Side-chain substitutions in a minibinder against the UPF0248 protein Mfer_1226

The site on Mfer_1226, a UPF0248 protein from Methanobacteriales, posed a mixed chemical problem. Nonpolar side chains lay beside a strand edge and charged loops, so a binder had to cover greasy surface without depriving polar groups of partners. All structures and binding changes described here were computational predictions, not experimental observations.

Target sequence: MAQNIINMLKWHPKYDLSNCKITYIHRGSPGNLKTIKGSEIKNIDRGFIILKNDVAIPYHRIVKVQCKNFVWERK

Starting binder sequence: SPELLAKQIALAILLAADGGGRARINFDPDNKEIVNLVIRVAAKEAAGLPDKEVDKFTKRYMRKLDSNLSKEEKKKILQEFVEEVIELKKQQ

The two are predicted to dock like this:
Amino acid sequence: MAQNIINMLKWHPKYDLSNCKITYIHRGSPGNLKTIKGSEIKNIDRGFIILKNDVAIPYHRIVKVQCKNFVWERK
Amino acid sequence: SPELLAKQIALAILLAADGGGRARINFDPDNKEIVNLVIRVAAKEAAGLPDKEVDKFTKRYMRKLDSNLSKEEKKKILQEFVEEVIELKKQQ
Repeated sequence: MAQNIINMLKWHPKYDLSNCKITYIHRGSPGNLKTIKGSEIKNIDRGFIILKNDVAIPYHRIVKVQCKNFVWERK
Repeated sequence: SPELLAKQIALAILLAADGGGRARINFDPDNKEIVNLVIRVAAKEAAGLPDKEVDKFTKRYMRKLDSNLSKEEKKKILQEFVEEVIELKKQQ
């Protein structure tokens, strides 16, 4: 599961996600969901997305990715 | 750019194959060169098919799209292609 997401981010340059919206489970946000832009990603580290403010989001918390040409939603 | 579009569709397939759920694609189905590229990149880079199988897969879908179809009918076929590549990836 997390392996494929890591592989996608490795061979897609980070700018491919820069205009995408990424929604993840976040306690303390309305509906326990928080949305960021792909441009907020600094780094990818073994099953985590690291944001520019050093917040780490585990891949399994990601529930939606919305880009110009696709929308993916986890069940 | 066509290459960026193709990589986004491949990314959608990888997300759905890995995370489950649904991937819905949206792009203009009327440019045959762009559609051909999108399908080939998905078959090769997302499903990992060898070049001969990429050619065969792509030809099959281009033939389906080479009918007198509305834009909505073409988009439905493109969604079928995406779902087939997702299933191919899951089988690995």

The 92-residue binder laid its first helix against the target and paired its first strand with target V71 and E73. Each candidate was made from, and compared with, the best design so far, called the baseline. All substitutions were in the binder.

The first candidate combined L14D and L15R in the first helix, where L14 had rested on target M8 and L15 on target V65, F70 and W72. If these substitutions were made, binding would probably be severely compromised. No reliable complex emerged, plausibly because charges are costly to bury against nonpolar side chains.

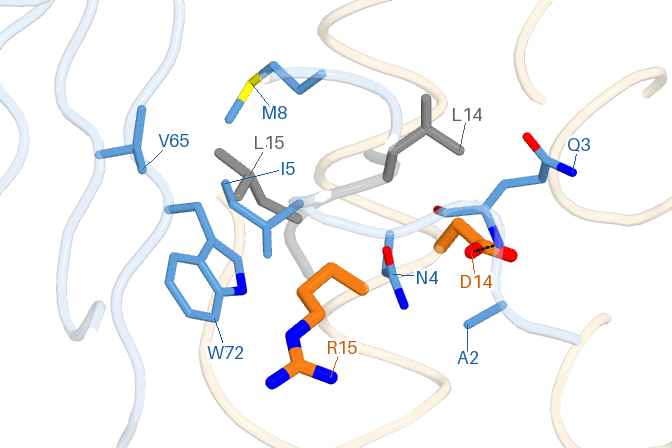
L15R and L14D near target M8, V65 and W72, with old side chains gray, new ones orange and target residues blue. The close-ups each come from a single predicted structure, whose polar contacts are dashed; the text counts only contacts that most of the models share.

Q8S, A12L and G20V came next. Helix residues Q8 and A12 had both touched target F70, Q8 had hydrogen-bonded to the target D16 backbone, and the backbone of loop residue G20 had bonded to target W72. The predicted interaction was badly undermined, and its geometry was uncertain. Leucine may have crowded F70, or valine may have strained the glycine turn.

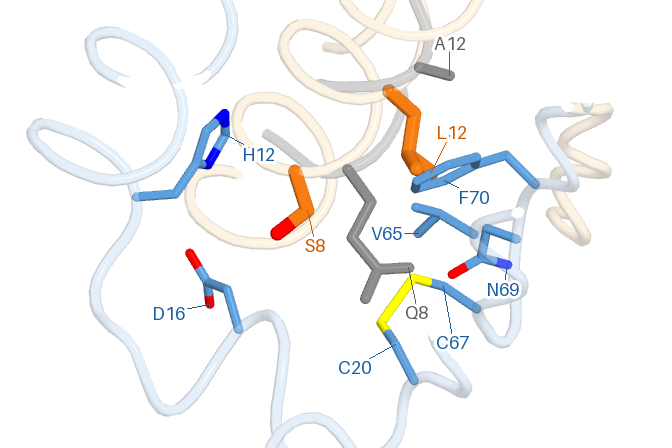
Q8S and A12L laid onto the earlier design's pose, near target D16 and F70.

Another candidate carried Q8N, D18Y and R24I. Q8 had contacted target D16 and F70, D18 at the helix end had lacked a steady partner, and strand residue R24 had paired with target V71. The set was expected to lower affinity. Binder Y18 reached target I5 and I24 preserved the backbone pairing. N8 kept F70 but lost the hydrogen bond, perhaps because its amide had less reach.

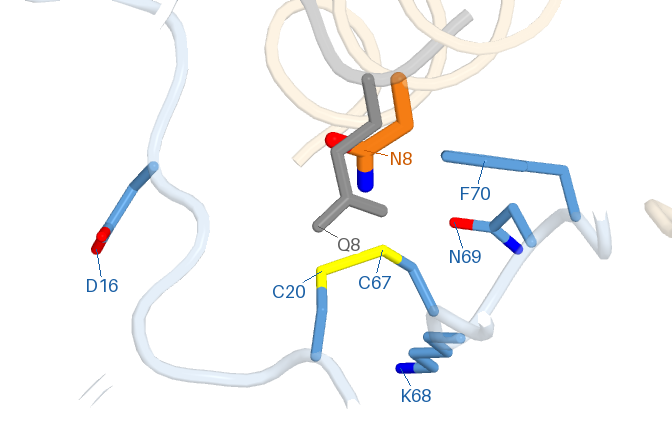
Q8N near target D16, N69 and F70.

A12V, L15I and F27E altered two helix residues that had met target F70 and a loop residue that had grazed target N69. Grafting them onto the baseline greatly loosened its modelled grip, leaving no dependable arrangement. Valine and isoleucine branch close to the backbone, which may have suited neither the helix nor the space around F70.

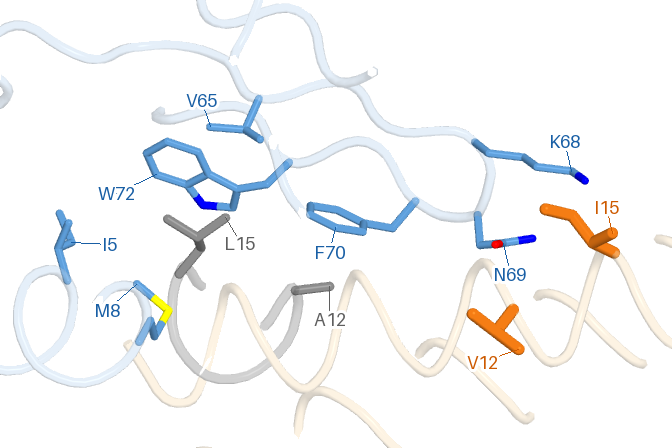
L15I and A12V laid onto the earlier design's pose, near target V65, F70 and W72.

K7Y, L15F and A23V followed. Helix residue K7 had brushed target H12, L15 had covered target V65, F70 and W72, and strand residue A23 had skimmed target V71 and W72. For this variant, predicted affinity improved, and it became the baseline. Binder Y7 lay against target K14 and Y15, while F15 kept the leucine's partners and added target I5, L17 and Y59. V23 remained marginal, and binder G19 lost a backbone bond to target R74. Fuller nonpolar packing by the rings was a likely explanation, although no substitution was tested alone.

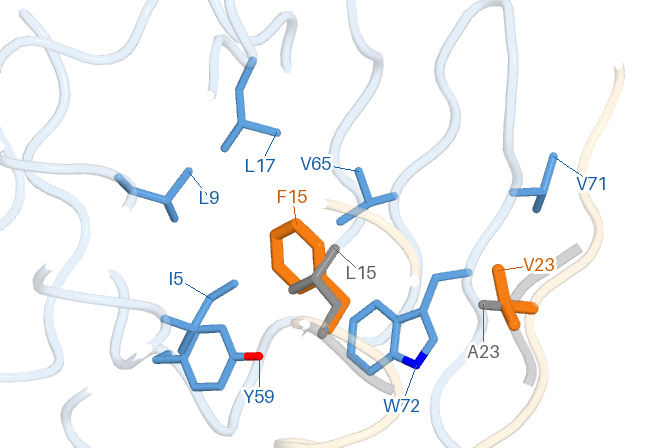
L15F and A23V near target I5, L17, Y59, V65 and W72.

The next set was L11I, R22M and E45T. L11 had nestled among target L9, Y15, L17 and F70, strand residue R22 had paired with target E73, and E45 in the second helix had grazed target Y15. This combination tended to worsen computed binding greatly. Binder M22 added contact with target K75, and T45 hydrogen-bonded to target Y15. However, I11 lost target L9 and F70, and binder F15 also left F70, suggesting that altered branching had disturbed the central packing.

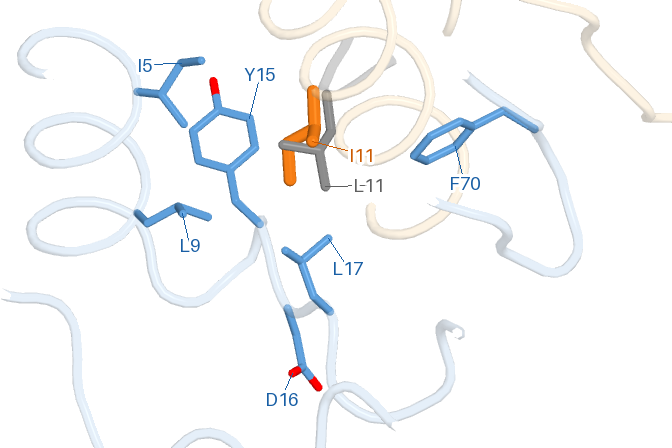
L11I near target L9, Y15, L17 and F70.

Y7F, F15Y and A17M all fell in the first helix. Y7 had touched target K14 and Y15, F15 had filled the pocket between target I5 and W72, and A17 had barely reached target M1. Had they been made, binding would probably have been much weaker. No convincing complex was obtained. Burying a hydroxyl in the largely nonpolar pocket was one possible cause.

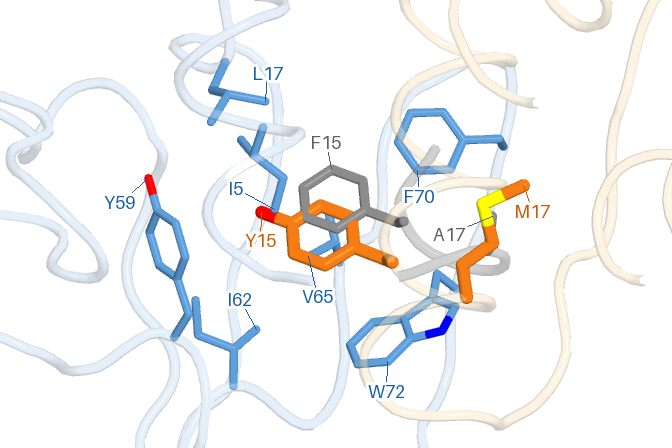
F15Y and A17M, with target I5, Y59, V65, F70 and W72.

Q8N was then combined with G19L and R22S. Q8 had bonded to the target D16 backbone, G19 at the helix tip had skimmed target W72 and R74, and R22 had paired with target E73. These substitutions undermined the modelled interaction. Binder L19 gained target Y59 and W72, and S22 kept the pairing, but N8 again lacked the hydrogen bond. Binder L11 also lost target F70, so the added bulk may have displaced the helix.

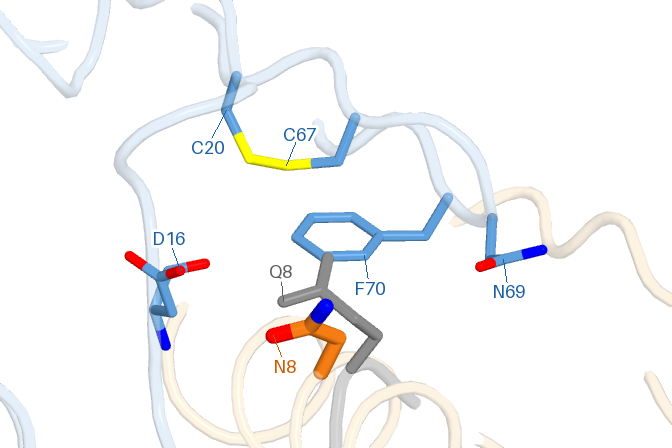
Q8N near target D16, C20 and F70.

A further candidate contained D18S, G19Y and I25V. D18 by then touched target I5 and hydrogen-bonded to target Y59, G19 lay near target W72 and R74, and strand residue I25 brushed target N69 and F70. The set was expected to lower affinity sharply. Binder Y19 reached target Y59, H60 and R74, S18 touched only target M1, and V25 stayed marginal. Binder L11 lost target Y15 and F70, suggesting that peripheral gains had cost central contact.

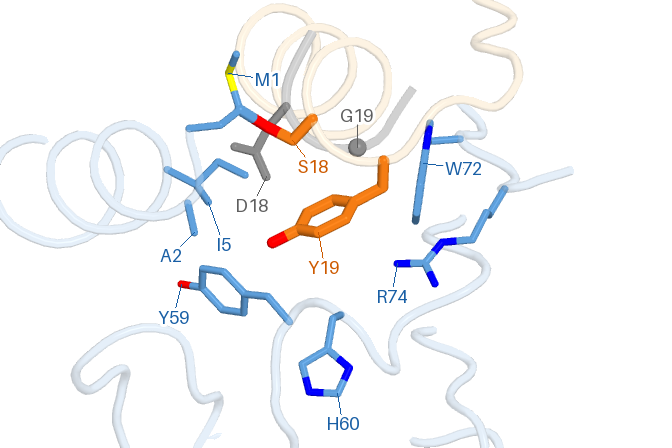
G19Y and D18S near target M1, Y59, H60 and R74.

L11V and E45V replaced the leucine among target L9, Y15, L17 and F70 and the glutamate beside target Y15. Adding them to the baseline greatly weakened its predicted hold. Binder V11 retained only target Y15, V45 hardly engaged, and F15 lost target Y59 and F70. Like isoleucine, valine apparently could not reproduce the reach of leucine.

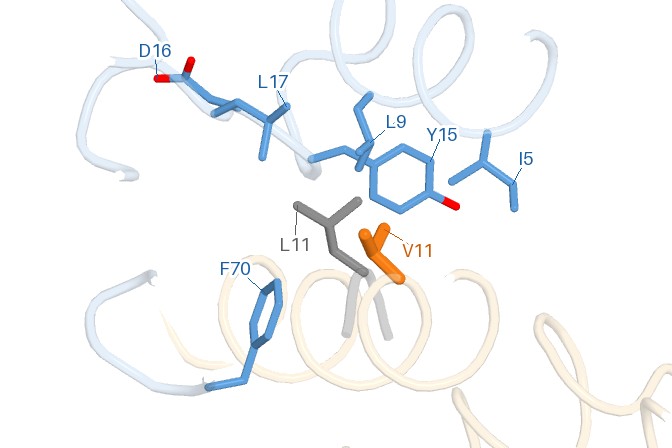
L11V near target L9, Y15, L17 and F70.

L5G and A16K changed helix residues that had respectively leaned on target N69 and grazed target W72. For this variant, computed affinity declined steeply. Both new residues barely met those partners, and binder Q8 moved its hydrogen bond from the backbone of target D16 to that of N69. Glycine may have removed useful packing and softened the helix, but the contacts did not explain so large a decline.

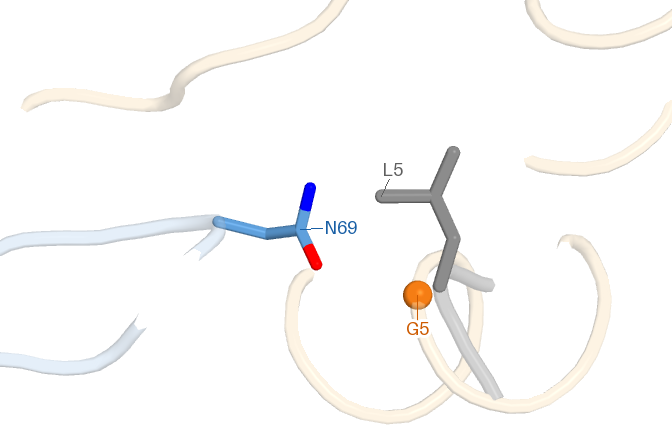
L5G beside target N69.

L5I and E45M replaced the leucine on target N69 and the glutamate near target Y15. This pair tended to worsen predicted binding. Binder I5 kept N69, M45 reached target M8 and H12, and Y7 exchanged target K14 for H12. Binder Q8 lost its bond to target D16, and L14 left target Y15. The interface seemed to have been rearranged rather than usefully extended.

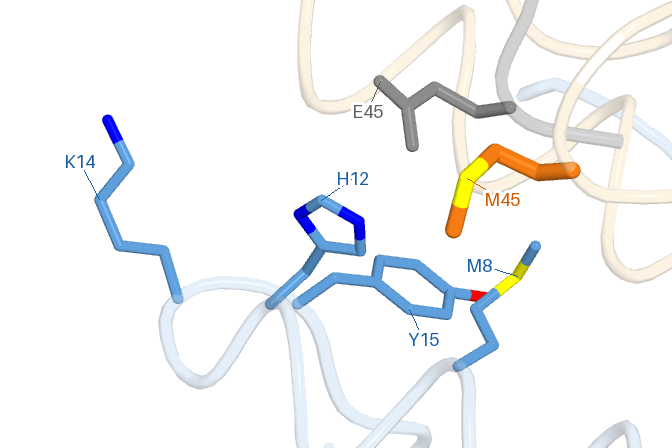
E45M near target M8, H12, K14 and Y15.

L5Y was paired with F15L, altering the contact with target N69 and the ring in the pocket. If both were made, binding would probably be heavily compromised. Binder Y5 still touched N69, but L15 met only target A2, I5 and W72, giving up L17, Y59, V65 and F70. Binder D18 also lost its bond to target Y59. Leucine probably filled the pocket less completely than phenylalanine.

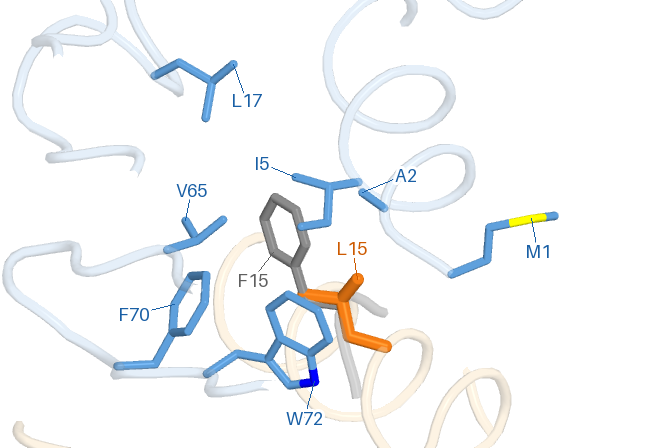
F15L near target I5, L17, V65, F70 and W72.

A12G and R22K changed the alanine against target F70 and the arginine paired with target E73. Together they reinforced the predicted interaction, and this candidate became the baseline. Binder G12 barely touched F70, and K22 kept the backbone pairing. Binder V23 now packed against F70, while Q8 left target D16 and F70 to bond with the N69 backbone. Removing a methyl group may have let F70 settle toward the binder strand, though the lysine could also have contributed.

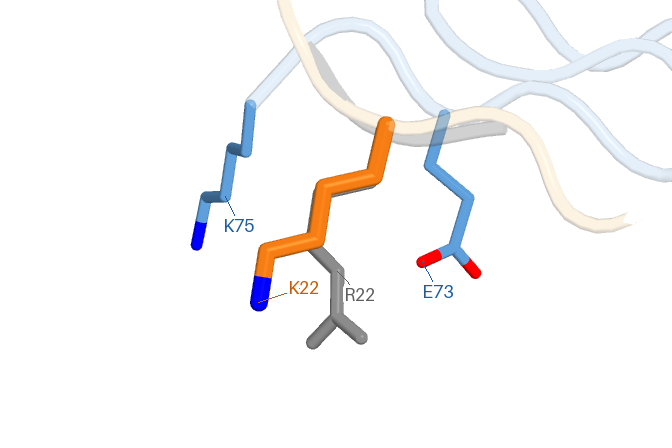
R22K near target E73 and K75.

F15R and N26T replaced the pocket ring and a loop asparagine that had hydrogen-bonded to target K68 and N69. They were expected to lower affinity drastically, and the binder could not be placed with confidence. A charge in the pocket was again a plausible cause, as was loss of the asparagine's bonding geometry.

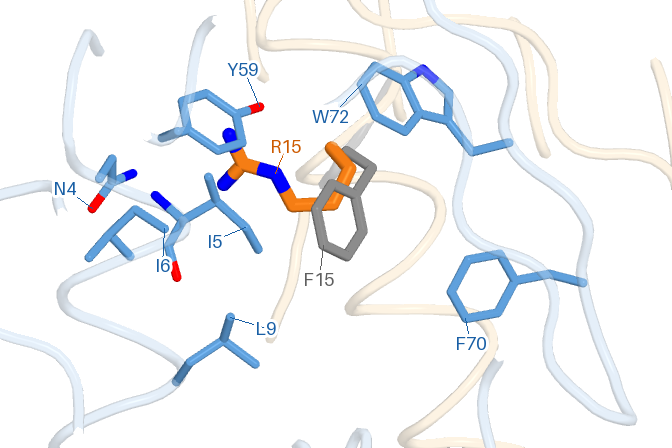
F15R laid onto the earlier design's pose, near target I5, Y59, F70 and W72.

Y7F, I9V and D18H altered helix residues that had contacted, respectively, target K14 and Y15, target N69, and target M1, I5 and Y59. Introducing them loosened the baseline's modelled grip. Binder F7 had no steady partner, V9 barely reached N69, and H18 touched M1 and Y59 without the hydrogen bond. Several small losses along the helix had probably accumulated.

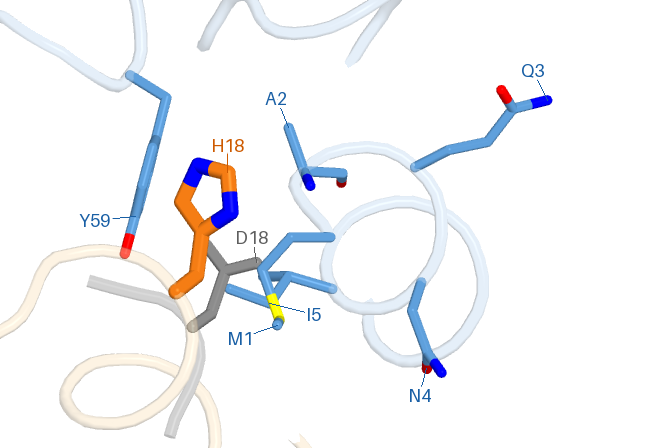
D18H near target M1, I5 and Y59.

The best design overall carried K7Y, A12G, L15F, R22K and A23V. It was predicted to bind far better than the starting design, with a confidently modelled interface.

Final binder sequence: SPELLAYQIALGILFAADGGGKVRINFDPDNKEIVNLVIRVAAKEAAGLPDKEVDKFTKRYMRKLDSNLSKEEKKKILQEFVEEVIELKKQQ

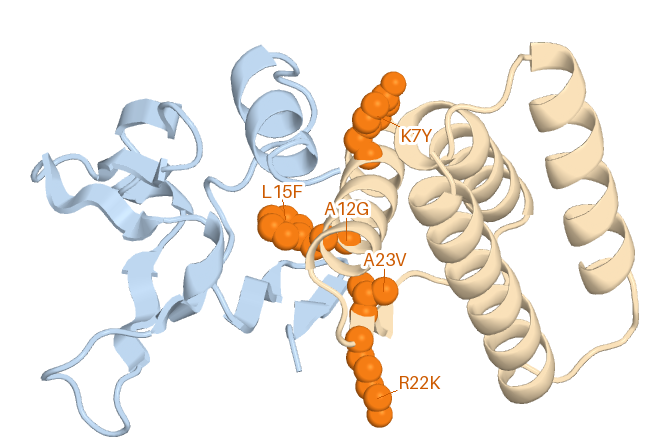
The final complex, with the target pale blue, the binder pale orange and side chains that differ from the start as orange spheres.

Because substitutions always came in groups, preferences at single positions remained inferences. The predictions favored a nonpolar core of binder F15, in the pocket formed by target I5, L17, Y59, V65, F70 and W72, and binder L11, against target L9, Y15, L17 and F70. Around it they favored binder L14 on target M8, Y7 on target K14 and Y15, L5 and Q8 at target N69, and D18 bonded to target Y59. They also favored minimal bulk at binder position 12 and preserved backbone bonds from binder G20, K22, R24 and N26 to the target's N69–E73 edge. They disfavored charge or a hydroxyl at binder position 15, isoleucine or valine at 11, shorter side chains at 8, and large ones at 12 or 19.